# Editing a minibinder against a galactitol transporter subunit

Our target is the PTS system galactitol-specific transporter subunit IIA, from Lactobacillales.

Here is the target's sequence: MVYVVVNDADETVNDYQSAIRFAGKALLEVNNIKSDYIQACIDREVDFPTGLSLASGQGVAMPHGNSDFVTEDSVSVVRLSKPVAFGLMEDKNQKVDVTLVFNLALSSGKQHIAVLRKVIALFQDDVFIKKCQKNSVEEVASDIKAKLDS

And here is our starting minibinder, 65 residues long: KKKKKKKKKKKKKKLRKIRLYIKIMKHWAESIIKEDNMNEEEQKKFKSEIKEEIKKYVEKVLKED

Predicted structure:
Amino acid sequence: MVYVVVNDADETVNDYQSAIRFAGKALLEVNNIKSDYIQACIDREVDFPTGLSLASGQGVAMPHGNSDFVTEDSVSVVRLSKPVAFGLMEDKNQKVDVTLVFNLALSSGKQHIAVLRKVIALFQDDVFIKKCQKNSVEEVASDIKAKLDS
Amino acid sequence: KKKKKKKKKKKKKKLRKIRLYIKIMKHWAESIIKEDNMNEEEQKKFKSEIKEEIKKYVEKVLKED
Repeated sequence: MVYVVVNDADETVNDYQSAIRFAGKALLEVNNIKSDYIQACIDREVDFPTGLSLASGQGVAMPHGNSDFVTEDSVSVVRLSKPVAFGLMEDKNQKVDVTLVFNLALSSGKQHIAVLRKVIALFQDDVFIKKCQKNSVEEVASDIKAKLDS
Repeated sequence: KKKKKKKKKKKKKKLRKIRLYIKIMKHWAESIIKEDNMNEEEQKKFKSEIKEEIKKYVEKVLKED
């Protein structure tokens, strides 16, 4: 079982650091992460950027940090009001404009691979990605949770 | 001609799925290795597990209709 939340960011969330902080705040509020997790995600993004350009044309990012700071497996999704540049996963010297952030807070163990496999399947689903931008945050959270729990 | 174009488009989709999966899995594994301070033996075991997971995924996708 993975905790899932989706939130809309306003225009003050305008760089990758603030996007990650916004995503992590939602998990901190429910005590699913320790406070050090957020900075760990930001620090990792420098050398291991997570920005992706999907086949749908959508830019997504999947920041993650040290599993020692995770209390409960969670995915915090942020819908950005404007595109935000993240480093490109395959080349940190390049940028990609991201509109969806999937902050993956996963504890250690084999659960990482199973959840990651399902998240990748969501990124490969053009219908799902389109719904993430269009549907209510409640509907999107429900859809993500259903896919991750299947 | 229509049938051949449809088959080529389907293969293109499979290759895109495989490339994305490999990219993310390898990237994720590298970040975990650095973060967990794995010794050389632990790194070898983990890398072998990731390679096997990728192989299984590729075989599965290639078998899909």

Every structure and every change in binding I describe is a computer prediction, and none has been measured.

## 1. Leu20→Ile, Glu30→Leu, Glu53→Lys, Tyr57→Gln

Here's my read on the binder edits Leu20→Ile, Glu30→Leu, Glu53→Lys and Tyr57→Gln: probably a large loss in predicted affinity. The binder no longer settles into a reliable position. Leu20 and Glu30 only graze the target to begin with, but Glu53 forms a salt bridge with target Arg117, and Tyr57 hydrogen-bonds to target Gln124. A lysine facing that arginine may be repelled, though we can't separate the edits. The start remains our running best.

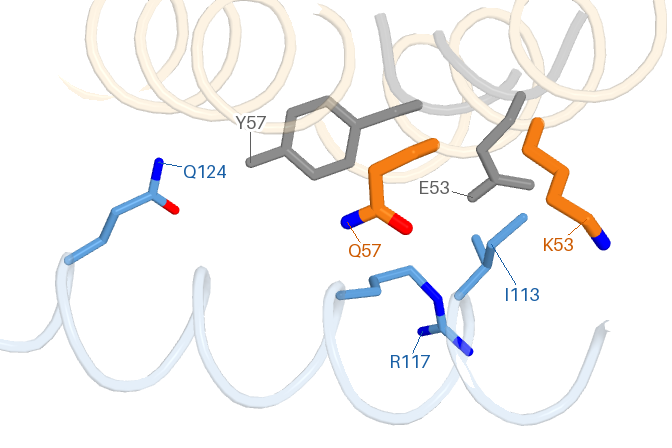
Here are Glu53→Lys and Tyr57→Gln, with old side chains gray, new ones orange, and target Ile113, Arg117 and Gln124 blue. Each close-up shows one of several predicted models, with close polar atoms joined by dashes; a bond that most other predictions lack is treated as absent in the text.

## 2. His27→Thr, Glu30→Lys, Lys34→Arg, Tyr57→Asp

Computationally, the binder carrying His27→Thr, Glu30→Lys, Lys34→Arg and Tyr57→Asp binds very unfavorably compared with the running best. His27, on our first helix, hydrogen-bonds to the backbone of target Phe48 and Pro49; threonine touches only target Met89. Arg34 and Asp57 gain salt bridges to target Asp47 and Arg117, but these apparently can't make up for what is lost, including Tyr57's hydrogen bond.

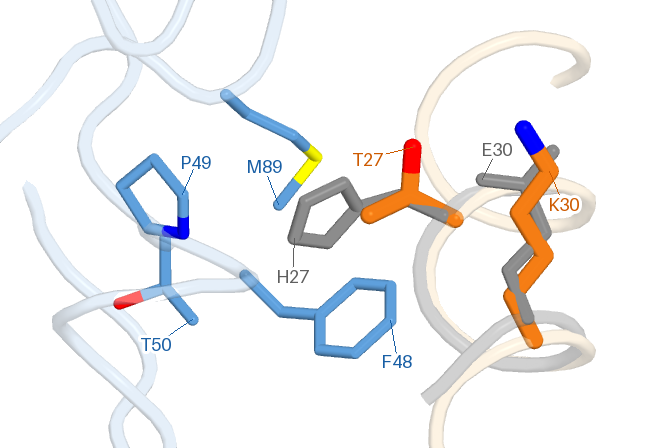
His27→Thr and Glu30→Lys appear beside target Phe48, Pro49, Thr50 and Met89.

## 3. Ser31→Ile, Glu53→Asp

The Ser31→Ile, Glu53→Asp variant is built from the running best. Toward the target, it is predicted to be neither stronger nor weaker. Isoleucine keeps serine's contacts with target Arg44 and Phe48, and trades a hydrogen bond to target His64 for packing. The shorter Asp53 loses target Ile113 but still pairs with Arg117. These exchanges look tolerable, but we don't carry them forward.

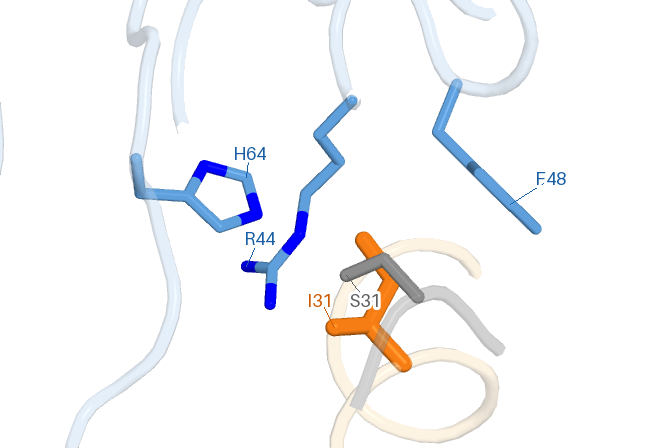
Ser31→Ile is shown with target Arg44, Phe48 and His64.

## 4. Tyr21→Phe, Glu53→Ala

Following Tyr21→Phe and Glu53→Ala, the modelled complex shows essentially unchanged binding. Without its hydroxyl, the ring at binder position 21 still lies against target Arg117 and Ile120. Notice that alanine gives up the salt bridge to that arginine. So the bridge may be dispensable, or new contacts with target His112 and Asn66 may compensate. We stay with the start.

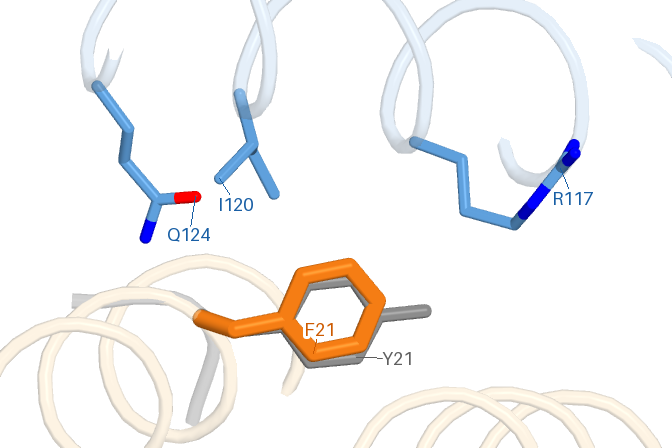
Tyr21→Phe sits near target Arg117, Ile120 and Gln124.

## 5. Lys17→Met, Lys34→Glu, Ile50→Val, Tyr57→Gln

My read on Lys17→Met, Lys34→Glu, Ile50→Val and Tyr57→Gln: probably a steep drop in predicted affinity. Met17 and Glu34 preserve the contacts with target Gln124 and Phe48. On our second helix, though, the smaller Val50 hardly reaches target Ile113, and Gln57 leaves target Gln124 to rest against Arg117. I suspect those second-helix changes, although neither is tested alone.

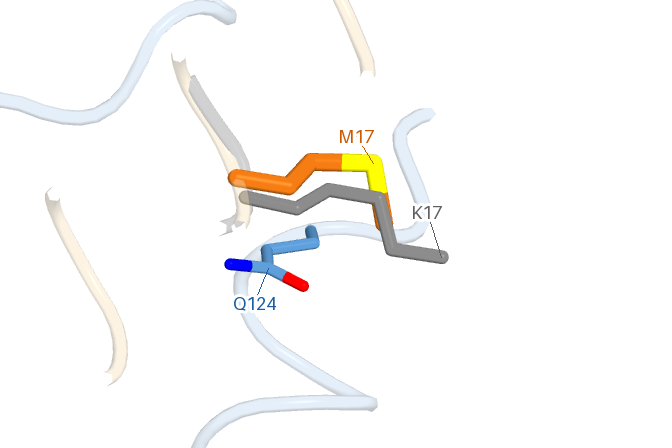
Lys17→Met is drawn next to target Gln124.

## 6. Tyr21→Phe, His27→Tyr

Computationally, the binder carrying Tyr21→Phe and His27→Tyr binds far less favorably than the running best. Phe21 keeps its contacts and is tolerated in design 4, which points us toward position 27. Tyrosine touches the same target residues as histidine, yet loses the hydrogen bond to the backbone of target Phe48. This target loop may need histidine's compact shape and well-placed ring nitrogens.

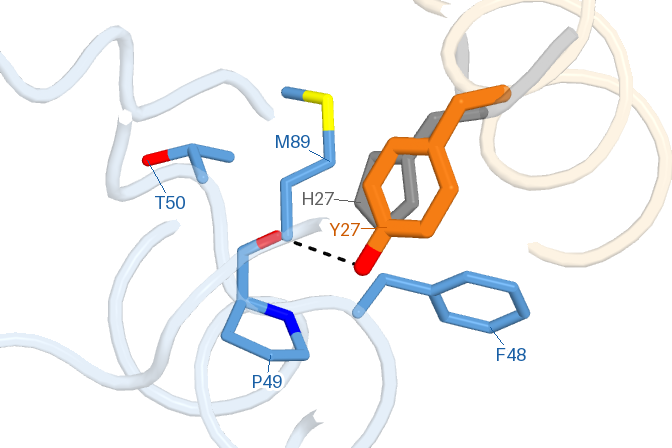
His27→Tyr appears with target Phe48, Pro49, Thr50 and Met89.

## 7. Met25→Phe, Glu30→Ile

The Met25→Phe, Glu30→Ile variant comes from the running best, still our starting design. It is predicted to be the weaker binder. Met25 touches target Leu116 and Ile120, and phenylalanine extends that to Ile113 and Arg117. Binder position 30 only brushes target Phe48 either way. So we have more packing and a poorer result, which the contacts don't explain.

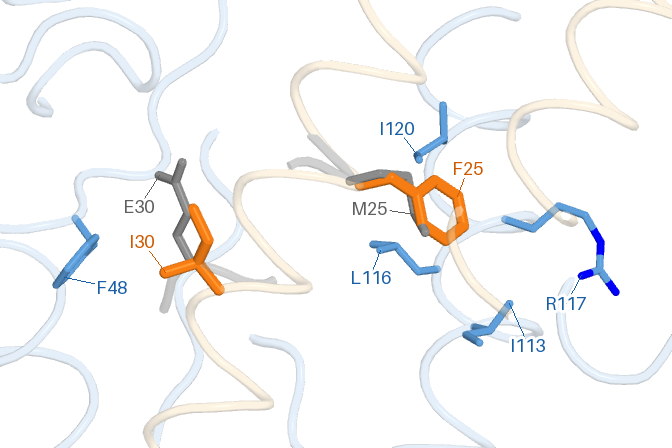
Met25→Phe and Glu30→Ile are shown with target Phe48, Ile113, Leu116, Arg117 and Ile120.

## 8. Glu35→Tyr, Ile50→Phe

Following Glu35→Tyr and Ile50→Phe, the modelled complex shows severely impaired binding. Originally, Glu35 forms a salt bridge with target Arg44, and Ile50 rests on target Ile113. Now the binder docks differently, with both new rings against target Phe48. Perhaps the original arrangement can't accommodate the added bulk.

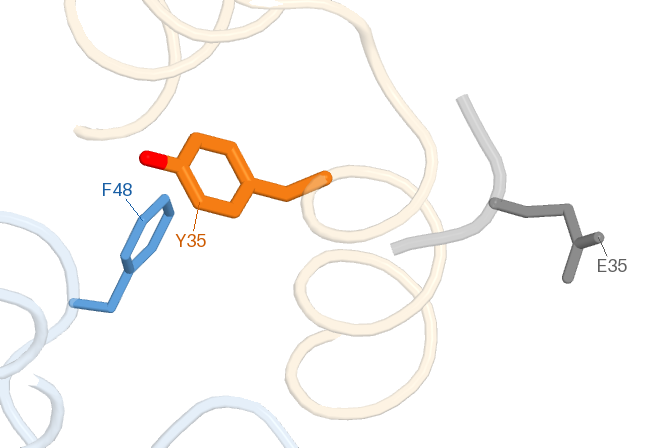
Glu35→Tyr appears near target Phe48, with the old binder laid onto the new pose.

## 9. Ile24→Glu, Ile50→Leu

Here's my read on Ile24→Glu with Ile50→Leu: probably a major loss in predicted affinity. No trustworthy binding arrangement emerges. Think about Ile24's neighbors on the target: Leu52, Met62, Met89, Leu116 and Ile120, all hydrophobic. Burying glutamate there would strip water from a charge without offering it a partner. That is my likeliest explanation, though Leu50 may contribute.

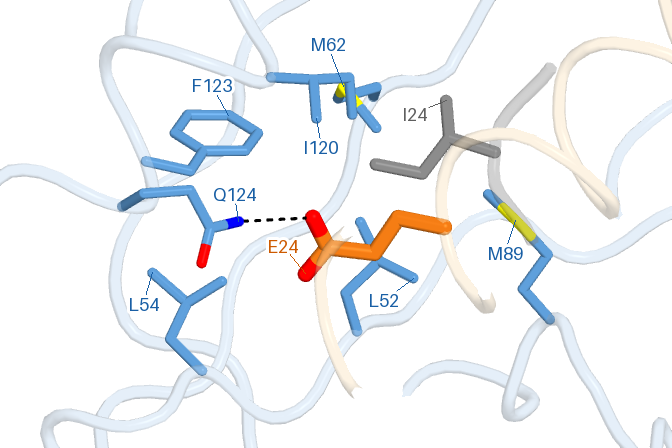
Ile24→Glu is drawn among target residues including Leu52, Met62, Met89 and Ile120.

## 10. Met25→Phe, Ile32→Thr

Computationally, the binder carrying Met25→Phe and Ile32→Thr binds favorably compared with the running best, so we carry both edits forward. Phe25 again spreads across target Ile113, Leu116, Arg117 and Ile120. Binder position 32 swaps a glancing contact with target His112 for one with Arg44. The broader packing plausibly helps, but remember that design 7 has the same phenylalanine and loses. The accompanying edit matters, in ways these contacts don't reveal.

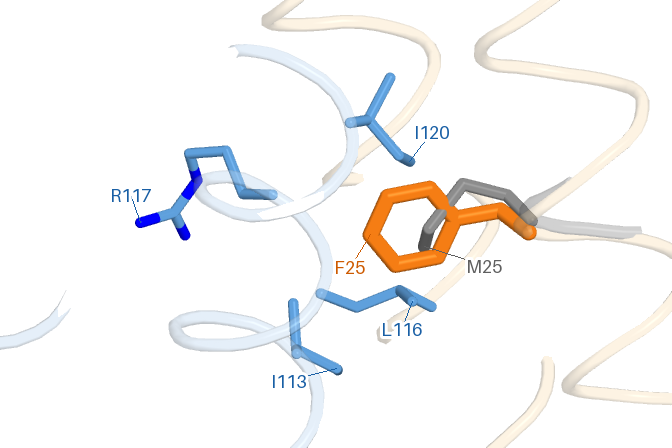
Met25→Phe lies beside target Ile113, Leu116, Arg117 and Ile120.

## 11. Lys23→Phe, Tyr57→His

The Lys23→Phe, Tyr57→His variant is built from this new running best. It is predicted to be much the weaker binder. Phe23 still touches target Met89 and Glu90, but loses lysine's salt bridge to Glu90 and its contact with target Leu52. His57 drops the hydrogen bond to target Gln124, and our Ile24 slips off target Leu116. Either edit could be responsible.

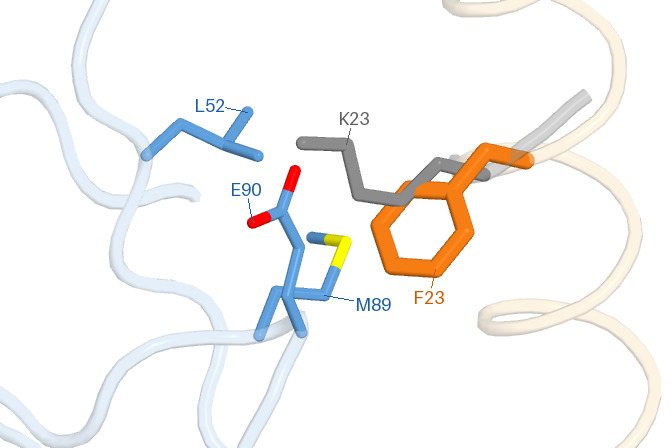
Lys23→Phe is shown with target Leu52, Met89 and Glu90.

## 12. Ile24→Tyr, Phe25→Leu, Glu35→Asp, Glu53→Lys

Following Ile24→Tyr, Phe25→Leu, Glu35→Asp and Glu53→Lys, predicted binding is greatly impaired. The binder shifts, and Tyr24 leaves target Leu52 and Ile120 to hydrogen-bond with His64 and His112; it may be too large and polar for isoleucine's place. Leu25 covers less of the target helix, and Lys53 loses the salt bridge to target Arg117. Asp35 gains one with target Arg44, apparently too little to compensate.

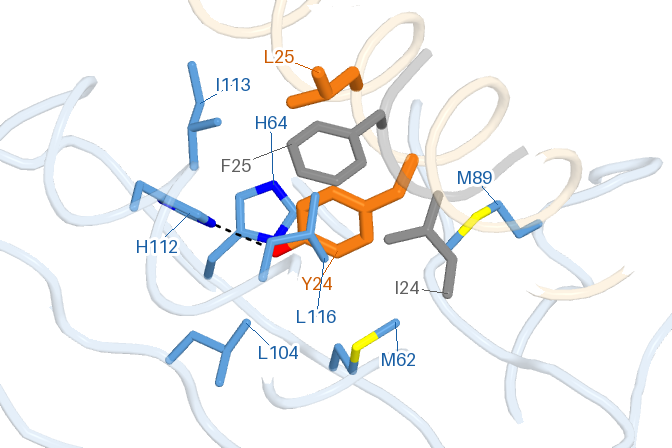
Ile24→Tyr and Phe25→Leu appear among target residues including Met62, His64, His112 and Leu116.

## 13. Lys17→Asp, Lys23→Leu, Trp28→Tyr, Glu35→Gln

My read on Lys17→Asp, Lys23→Leu, Trp28→Tyr and Glu35→Gln: probably a gain in predicted affinity. All four join the running best. Asp17 keeps a backbone hydrogen bond to target Gln124 despite the reversed charge. Leu23 stays against target Met89 and Glu90 without a salt bridge, so that bridge seems optional.

Tyr28 touches less of the target than tryptophan but hydrogen-bonds to target His112, while Gln35 hydrogen-bonds to target Arg44. Elsewhere, our Leu20 meets target Leu52, and our Ile24 reaches target Phe123. The helix may simply seat better, though no single edit can take the credit.

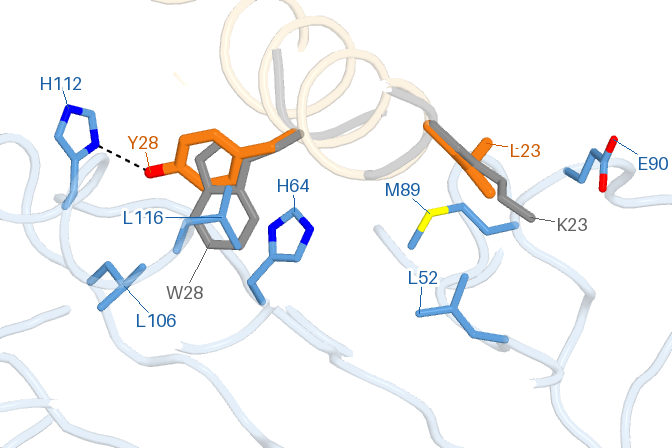
Trp28→Tyr and Lys23→Leu are drawn with target residues including Met89, Glu90, His112 and Leu116.

## 14. Leu20→Asp, Leu23→Val, Glu30→Lys, Ile50→Leu

Computationally, the binder carrying Leu20→Asp, Leu23→Val, Glu30→Lys and Ile50→Leu binds much less favorably than the running best. Val23 and Leu50 keep their partners, and Lys30 leans on target Phe48. But Asp20 lets go of target Leu52, and our Ile24 loses target Leu116 and Phe123. A charge at the edge of this hydrophobic patch may loosen the packing.

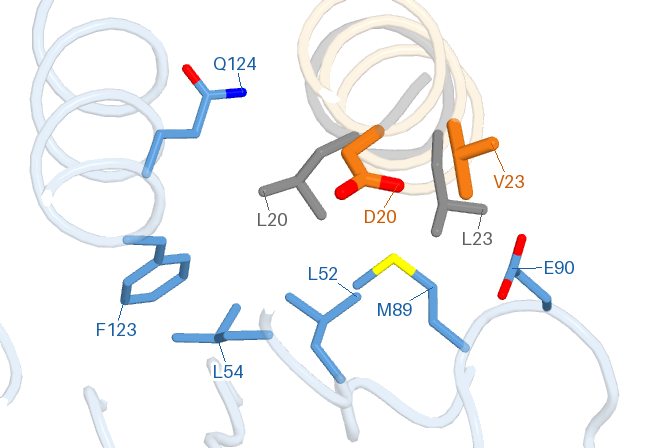
Leu23→Val and Leu20→Asp appear near target residues including Leu52, Met89, Glu90 and Phe123.

## 15. Tyr21→Phe, Met38→Leu

The Tyr21→Phe, Met38→Leu variant, built from the running best, is predicted to be about equally strong. Once again, either ring serves against target Arg117 and Ile120, suggesting that the hydroxyl adds little. Position 38, in the binder's loop, makes no lasting target contact with either side chain. We keep neither edit.

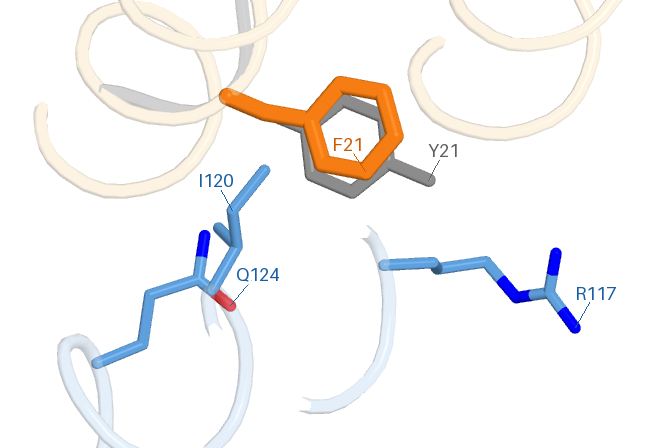
Tyr21→Phe is shown beside target Arg117, Ile120 and Gln124.

## 16. Lys8→Ala, Glu40→Lys

Following Lys8→Ala and Glu40→Lys, the modelled complex shows practically unchanged binding. These positions, one on each binder helix, don't consistently engage the target before or after, which probably explains the indifference. The running best stands.

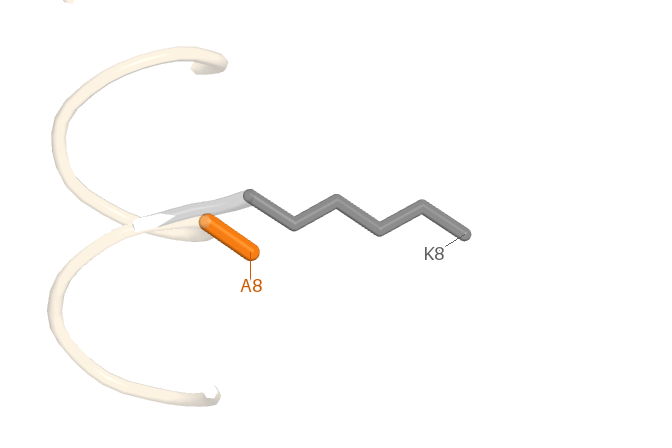
Lys8→Ala is shown with no target residue close enough to draw.

## What this target wants

The overall best is design 13, which is predicted to bind better than the start. It carries Met25→Phe and Ile32→Thr, plus Lys17→Asp, Lys23→Leu, Trp28→Tyr and Glu35→Gln.

Here is its sequence: KKKKKKKKKKKKKKLRDIRLYILIFKHYAESTIKQDNMNEEEQKKFKSEIKEEIKKYVEKVLKED

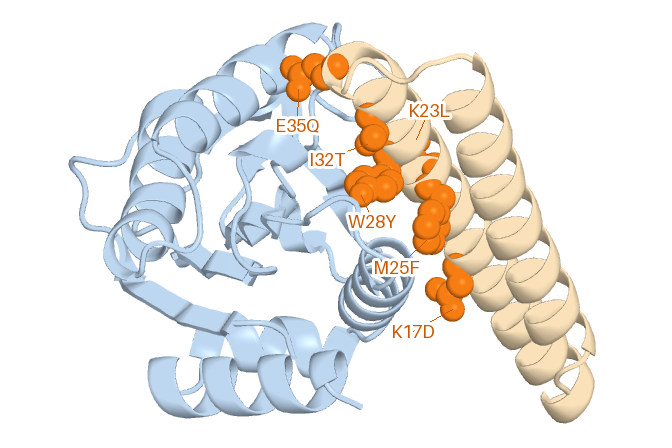
Here is the whole final complex, with the target pale blue, the binder pale orange, and side chains that differ from the start as orange spheres.

So what should you take away? The predictions favor a hydrophobic face on the binder's first helix. Ile24 sits at its center, among target Leu52, Met62, Met89, Leu116, Ile120 and Phe123. Beside it, the binder has leucines at 20 and 23, and aromatic rings at 21 and 25 that lie along the target helix.

Around that face, they favor well-placed hydrogen bonds: His27 to the backbone of target Phe48 and Pro49, Tyr28 to target His112, and Gln35 to target Arg44. On the second helix, they favor keeping Ile50 against target Ile113 and Tyr57 bonded to target Gln124. Every design that replaces either fares far worse, though always alongside other edits. Individual salt bridges seem more negotiable.

Finally, with the same caution about grouped edits, the predictions argue against acidic residues at binder positions 20 and 24, a bulky ring at 24 or 50, lysine at 53, and replacing His27. They also favor leaving Glu30 alone, even though its light contact with the target doesn't tell us why.